Q: A phenylalanine sits on a helix among the charged side chains of this site. What protein is it part of?

A: The target, a DUF1476 domain-containing protein from Rhodospirillales. The binder is an antibody Fv. Every structure and binding outcome here is a computer prediction, not a measurement.

Q: These are the starting sequences.

Target: MSNSFNDREKAFESKFSHDQETDFKINARRNKLLGLWAAGKLGLSDDEADAYAQEVVKADFEEVGHDDVVRKVLADFTEKGIDISKHLIETELLKLTAVAREQVVSKE

Binder: VH: QVQLLESGAELARPGASVKLSCKASGYDFTDHILQWVRQRPGQGLEWIGAIAPEYNAARYSQKFKGKATLTADTSSSTASMQLSSLASEDSAVYYCARSKSAMDYWGQGTSVTVSS VL: DIQMTQSPSSLSASLGGKVTITCKANQDTDNYLAWYQHKPGKGPRLLIYYASRLASGISSRFSGSGSGRDYSFSISNLEPEDAATYYCLQGLNNRFTFGGGTKLEIK

Structure prediction before any mutation:
Amino acid sequence: MSNSFNDREKAFESKFSHDQETDFKINARRNKLLGLWAAGKLGLSDDEADAYAQEVVKADFEEVGHDDVVRKVLADFTEKGIDISKHLIETELLKLTAVAREQVVSKE
Amino acid sequence: QVQLLESGAELARPGASVKLSCKASGYDFTDHILQWVRQRPGQGLEWIGAIAPEYNAARYSQKFKGKATLTADTSSSTASMQLSSLASEDSAVYYCARSKSAMDYWGQGTSVTVSS
Amino acid sequence: DIQMTQSPSSLSASLGGKVTITCKANQDTDNYLAWYQHKPGKGPRLLIYYASRLASGISSRFSGSGSGRDYSFSISNLEPEDAATYYCLQGLNNRFTFGGGTKLEIK
């Protein structure tokens, strides 16, 4: 390893400097995962599931927090007659937030 | 050697739409957020929105919701902003910027002029 | 929306001197605050991020401080190339707001 101190310093600065950027990417990844989960409940496949997940990703970025995402998924479930509660959706969202954080952080 | 190359100046009529582009090089396009900022003549800087290219996930200033639409094409490393229903107050210089902890690399700016 | 009040809107100072510019937010911004230099015909340049961290390649003549809602930016040993407009930018929750700007003239 030629200059490992400089390599470690660059890695530290990159990780440290991404607090807001990392949160942005974690939230986007989390919403994609939730969208895929919800697409499964809606009976959507492959391309349709990916398209639905993208709609979920777009929903969160209109307001602060996650209320837009949960509201969209709940509305879509209600429209299709799927009996999944707001609380269950929020529970899945919390689980998927941890998964998304792991995936985004390990990638960096 | 990070570079953001913005598209050329635009002249448009009121009510029209324009699409501005920002081609990134010198880094992995999907690793960082891109942001858009404008400056109207004689005015300060205004934030328009940001996009995470990997997911095409965008966030907008409330003022520009419905006016601006952000997209990203990871295959060409190009971010785009469409401005719709142009009015004279949309005449400005528009910048794209890469964001890590903050907007550390900026494009040269694209001038948009809306005149009747 | 978080509002930023930047003061003063303009100022004039002598070479070798020191100036201080302030930004006040109407809400706590948790140190997600940056300072930019902008000259006509060029893109803005990042000077300070996360309230007090100096950006790569930027002279230590530039400094930032503050927390909560009140932030300050200073330039010491003013040089002719410091003539520019300076902006703060808050970025809490990845929603950003620029201050109104401060035009600095060097006498």

How are residues identified?

A: Numbering runs sequentially along each chain, without an antibody scheme. Binder residues carry VH or VL, and all others, like that phenylalanine, Phe24, are the target's. Each trial is compared with the parent, the best design so far.

Q: Tell me whether VH E54D affects binding.

A: It seems to: predicted binding weakens. In CDR-H2, VH Glu54 forms a salt bridge with Lys107. Aspartate keeps the charge but is a carbon shorter, apparently too short in this pose, and only grazes Lys25.

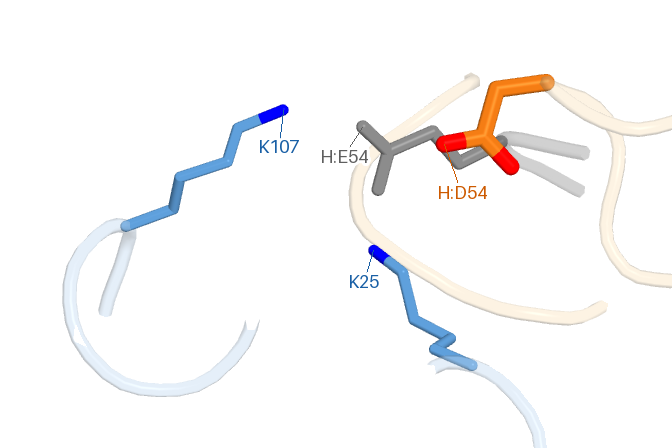
VH E54D near Lys25 and Lys107, with the old side chain gray, the new one orange and target residues blue. The close-ups each come from a single predicted structure, whose polar contacts are dashed; the discussion ignores those that don't recur across predictions.

Q: How would VH A58W change engagement with the target?

A: It is predicted to weaken it. VH Ala58, in CDR-H2, just brushes Phe61. With tryptophan the complex cannot be placed reliably, so crowding by the large ring is only a guess.

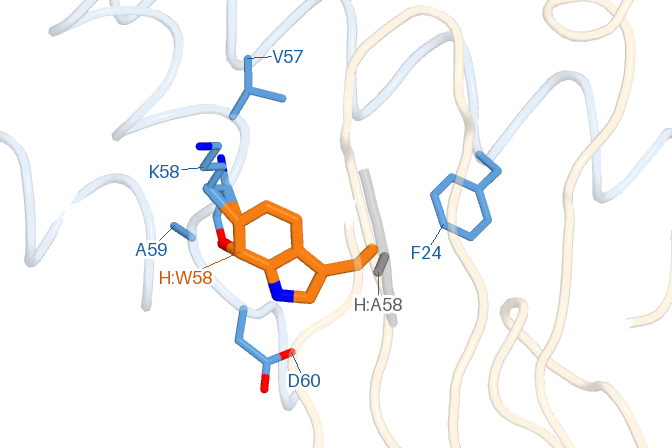
VH A58W with Phe24, Val57, Lys58 and Asp60.

Q: Would VH A58G/S101M likely compromise the binder's hold?

A: Yes, the predicted hold loosens. VH Ala58 and, in CDR-H3, VH Ser101 have only glancing contacts, with Phe61 and Gln20 respectively. Glycine adds flexibility and methionine adds bulk, but no dependable structure emerges to implicate either.

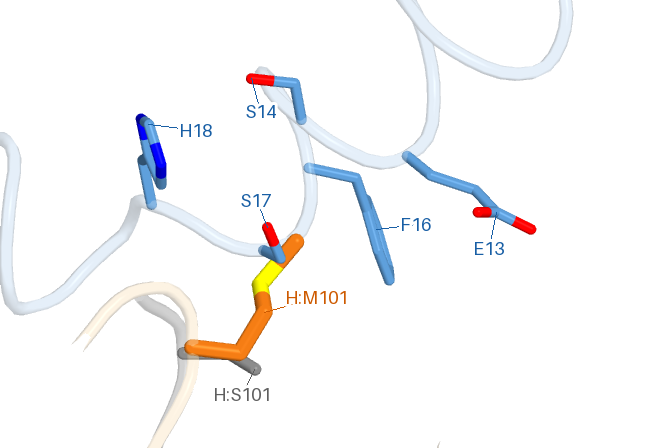
VH S101M, laid onto the parent's pose, with Phe16, Ser17 and His18.

Q: Classify the effect of VH Y55Q/VH A58V/VL N93D on binding as increased, decreased or unchanged.

A: About unchanged, as modelled. VH Tyr55 lies against Ala28, Arg29 and Lys32, with a backbone hydrogen bond to Gln54. Glutamine keeps only Ala28. VH Val58 skims Phe24 and Asp60, VH Arg59 loses Phe61, and VL Asp93 in CDR-L3 firms up a faint contact with Val64. Gains may offset losses.

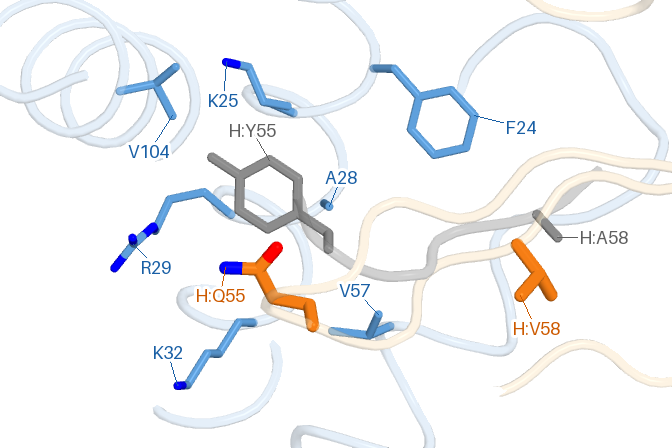
VH Y55Q/A58V with Phe24, Ala28, Arg29 and Lys32.

Q: Is the VH A52L variant worse at binding than the parent?

A: No, it is predicted to be better, and becomes the parent. VH Ala52, in CDR-H2, touches Phe24. Leucine also reaches Lys25, probably filling spare room between the aromatic ring and the lysine's hydrocarbon stem. Nearby, VH Arg59 gains a salt bridge with Asp60.

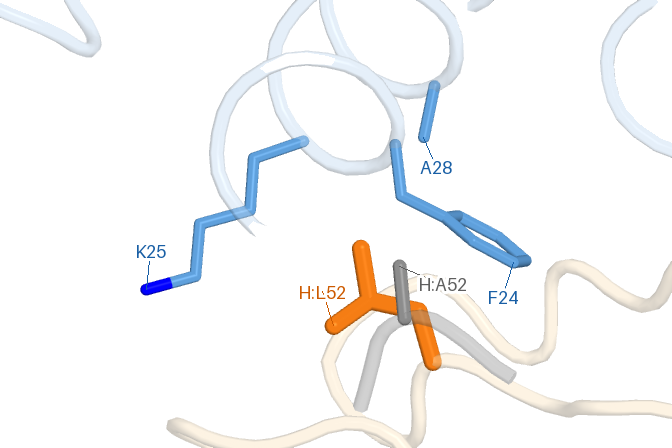
VH A52L with Phe24, Lys25 and Ala28.

Q: Tell me whether VH L52R/VL N94Q affects binding.

A: It seems to: predicted binding weakens sharply. In the parent, VL Asn94 of CDR-L3 hydrogen-bonds to the Gln20 backbone and rests against Gln20 and Phe24. Glutamine lengthens that side chain, while arginine brings positive charge to where VH Leu52 meets Lys25. Either could be disruptive, but the variant's pose is too uncertain to tell.

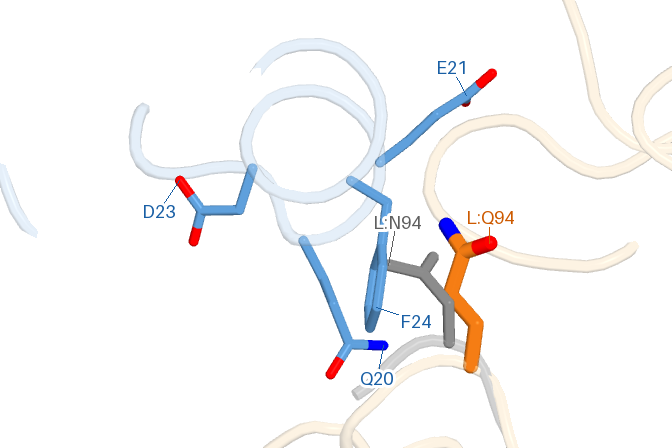
VL N94Q with Gln20, Glu21, Asp23 and Phe24.

Q: How would VH R59S/VL Y50N/VL N94L change engagement?

A: Modelled engagement weakens. Serine gives up the contacts of VH Arg59 with Phe24 and Phe61, and its salt bridge with Asp60. In CDR-L2, asparagine loses the packing and hydrogen bond between VL Tyr50 and His18. VL Leu94 keeps Phe24 but drops Gln20. Any of these losses could contribute.

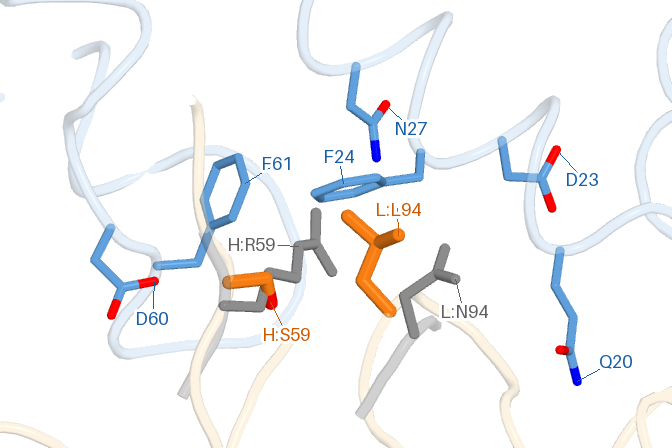
VL N94L/VH R59S with Gln20, Phe24, Asp60 and Phe61.

Q: Would VH Y55V likely compromise the hold?

A: Yes, severely, by this prediction. Valine keeps the backbone hydrogen bond to Gln54 and touches Val57, but abandons Ala28, Arg29 and Lys32. VL Tyr50 also loses its hydrogen bond to His18. The ring's broad contact with the helix seems valuable when nothing compensates for its removal.

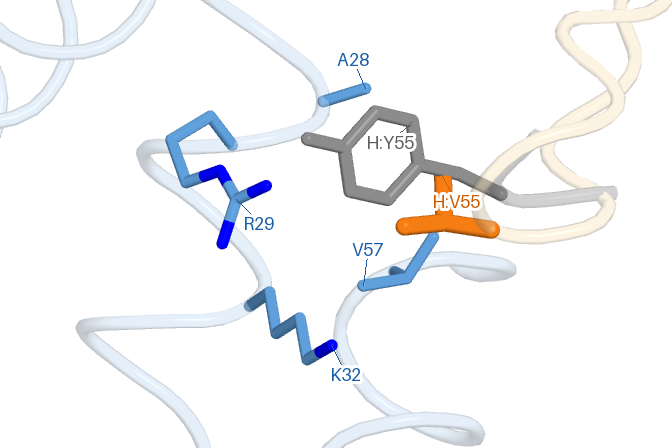
VH Y55V with Ala28, Arg29, Lys32 and Val57.

Q: Classify the effect of VH R59Y/VL G91Y/VL R95L on binding.

A: Decreased, in the prediction. VH Tyr59 still meets Phe24 and Phe61 but has no charge for Asp60. In CDR-L3, VL Tyr91 retains the backbone hydrogen bond to Gln20, while VL Leu95 loses the arginine's faint contacts around Glu62. The binder shifts: VH Leu52 trades Lys25 for Phe61, and VH Ile33 leaves Glu21. Removing positive charges near an acidic loop may be part of the cost.

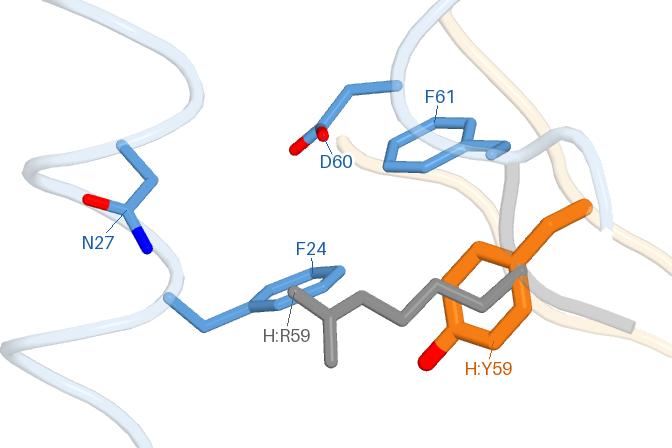
VH R59Y with Phe24, Asp60 and Phe61.

Q: Is the VH A57G/VL D30S/VL Y32W variant worse than the parent?

A: Yes, its predicted binding is far worse. Glycine removes the methyl group that VH Ala57 sets against Phe61. In CDR-L1, VL Trp32 spreads across Ser17 to Gln20 but lacks the tyrosine's hydrogen bond to the Ser17 backbone. VL position 30 stays out of lasting contact, and VL Tyr50 loses its hydrogen bond to His18. Wider coverage does not guarantee a better fit.

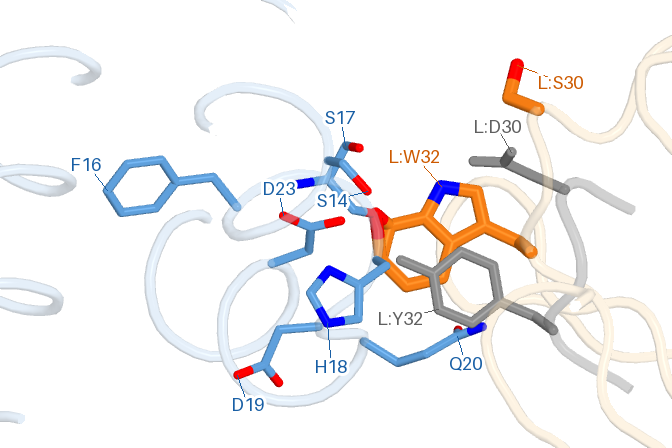
VL Y32W/D30S with Ser17, His18, Asp19 and Gln20.

Q: Tell me whether VH N56G affects binding.

A: It doesn't appear to in the model, so the parent stays. This CDR-H2 position exchanges a faint contact with Gln54 for one with Lys58. Asp60 loses its salt bridge with VH Arg59 but pairs with VH Lys65 and VL Arg95, perhaps an even trade.

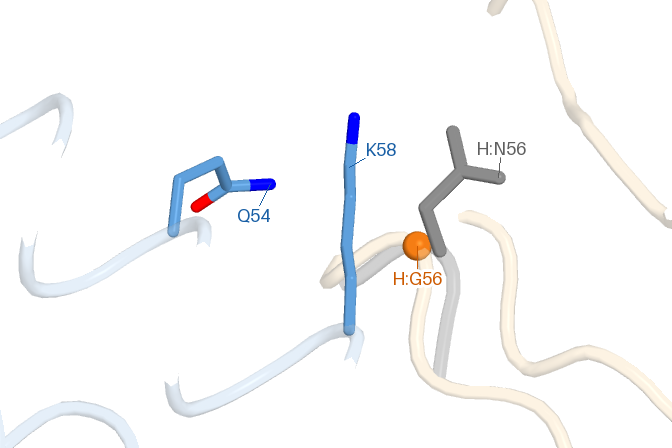
VH N56G with Gln54 and Lys58.

Q: How would VH L52F/VH Y55R/VL Y32R change engagement?

A: It is expected to weaken it greatly. Phenylalanine adds bulk where VH Leu52 meets Phe24 and Lys25. Arginines replace the tyrosines facing Arg29 and Lys32 on one side and His18 and Gln20 on the other. Crowding and charge repulsion are plausible, but there is no trustworthy pose to confirm them.

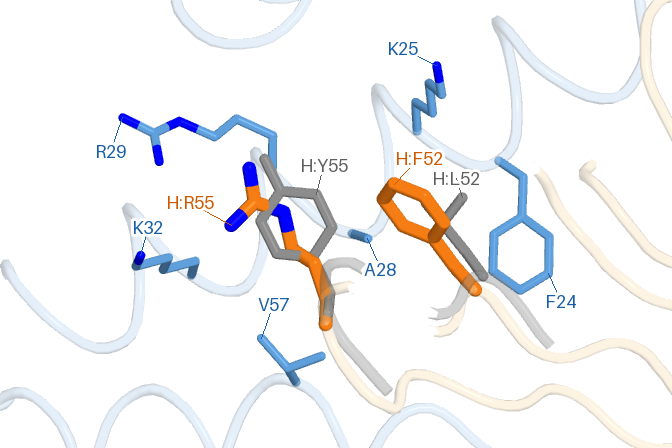
VH Y55R/L52F with Phe24, Lys25, Arg29 and Lys32.

Q: Would VH E54D/VH Y55V/VL N94F likely compromise the hold?

A: Unlikely; the predicted hold tightens, and this becomes the parent. The binder shifts position. VH Glu54 has no stable partner in the outgoing parent, whereas VH Asp54 forms salt bridges with Arg29 and Lys107. VH Val55 meets Ala28 and Lys32, and VL Phe94 trades the asparagine's Gln20 contacts for packing against Glu21 and Phe24. VH Asp31 also pairs with Lys107 and VH Ser101 gains a backbone hydrogen bond to Glu21, though VH His32 lets go of Glu21 and VH Arg59 of Asp60.

Each VH mutation lowers predicted binding when tried alone, so the new pose may be what makes shorter side chains suitable. None of the three can be credited separately.

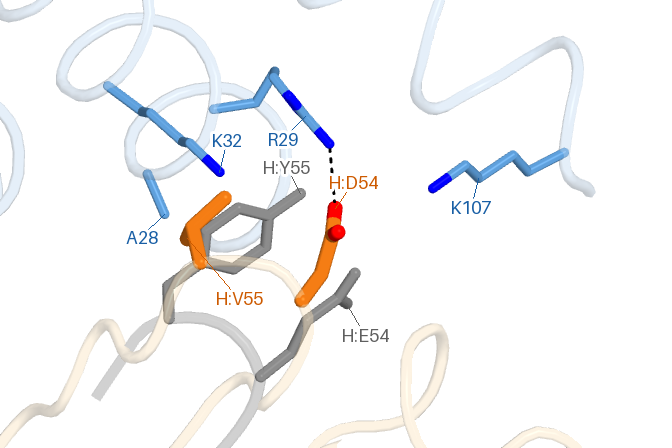
VH Y55V/E54D with Ala28, Arg29, Lys32 and Lys107.

Q: Classify the effect of VH D31Q/VH L52V/VL Y32I on binding.

A: Essentially unchanged in the model, so none is kept. In CDR-H1, VH Gln31 replaces the salt bridge to Lys107 with packing and a hydrogen bond to its backbone. VH Val52 meets Phe24 and Ala28 instead of Lys25, and VL Ile32 still touches Gln20. These look like comparable exchanges.

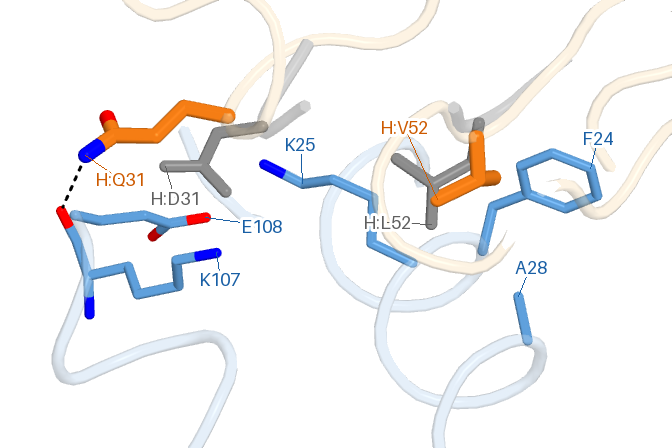
VH L52V/D31Q with Phe24, Lys25, Ala28 and Lys107.

Q: Is the VL R53N/N93G variant worse than the parent?

A: No, they are predicted to be comparable, and the parent stands. VL Arg53, in CDR-L2, only skims Glu13 and Ser14, so asparagine has little to lose. VL Gly93 preserves the hydrogen bond to Gln20, which uses the binder's backbone and needs no side chain.

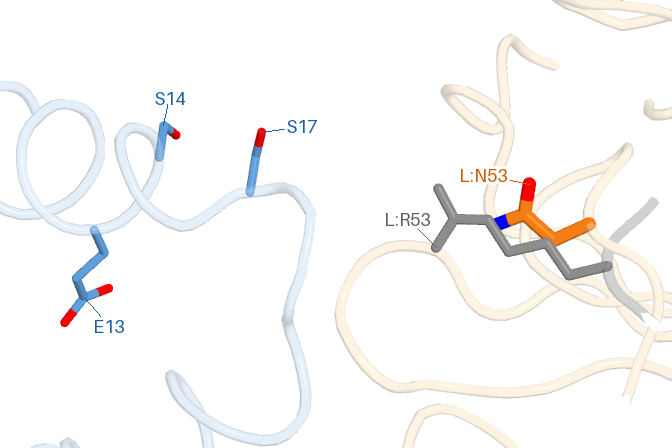
VL R53N with Glu13, Ser14 and Ser17.

Q: Tell me whether VH S99Q/VL T29V affects binding.

A: It seems to: predicted binding improves, and both mutations are kept. VH Ser99, in CDR-H3, scarcely reaches Glu21, while the longer glutamine hydrogen-bonds to it. VL position 29 has no lasting target contact either way. VH Asp31 also settles against Lys107, though VH Ile33 loses Glu21 and VH Asn56 loses Gln54. The new hydrogen bond is the likeliest explanation, but it is not tested alone.

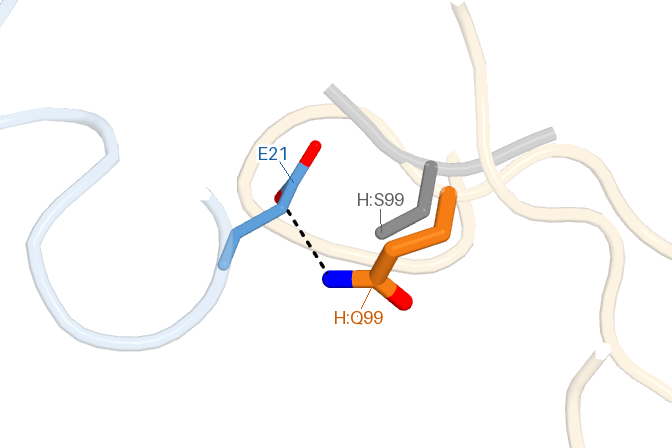
VH S99Q with Glu21.

Q: Which design is best overall?

A: This latest one, carrying VH A52L/E54D/Y55V/S99Q and VL T29V/N94F. It is predicted to bind far better than the start, with a confidently modelled interface.

Final sequence: VH: QVQLLESGAELARPGASVKLSCKASGYDFTDHILQWVRQRPGQGLEWIGAILPDVNAARYSQKFKGKATLTADTSSSTASMQLSSLASEDSAVYYCARQKSAMDYWGQGTSVTVSS VL: DIQMTQSPSSLSASLGGKVTITCKANQDVDNYLAWYQHKPGKGPRLLIYYASRLASGISSRFSGSGSGRDYSFSISNLEPEDAATYYCLQGLNFRFTFGGGTKLEIK

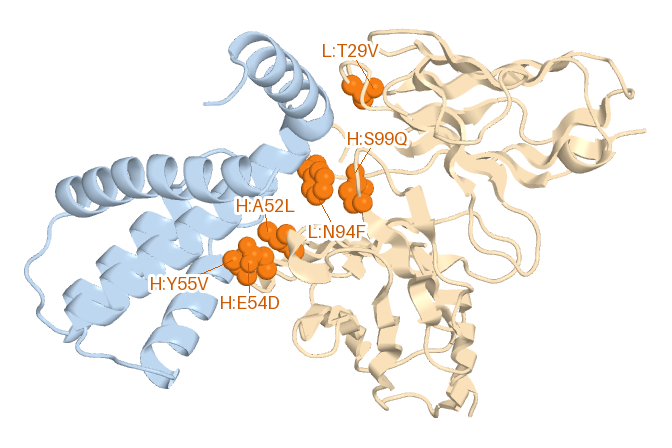
The final complex, target pale blue and binder pale orange, with side chains that differ from the start as orange spheres.

Q: What does this target want from a binder?

A: The predictions favor nonpolar contact around Phe24, Lys25 and Phe61, supplied by VH Ile33, Leu52, Ala57 and the long stem of VH Arg59, together with VL Phe94. They favor acids at VH 31 and 54 facing Lys107 and Arg29, with compact VH Val55 alongside, and basic VH Lys65 opposite Glu62. Glu21 takes hydrogen bonds from VH Gln99 and the VH Ser101 backbone. Gln20 takes them from the backbone at VL 91 and 93, with VL Tyr32 against it.

They disfavor tryptophan at VH 58 and shortening VH 54 or 55 in isolation. Less certainly, since the evidence comes from combinations, they argue against arginine near the basic stretch from Lys25 to Lys32, and against giving up VH Arg59.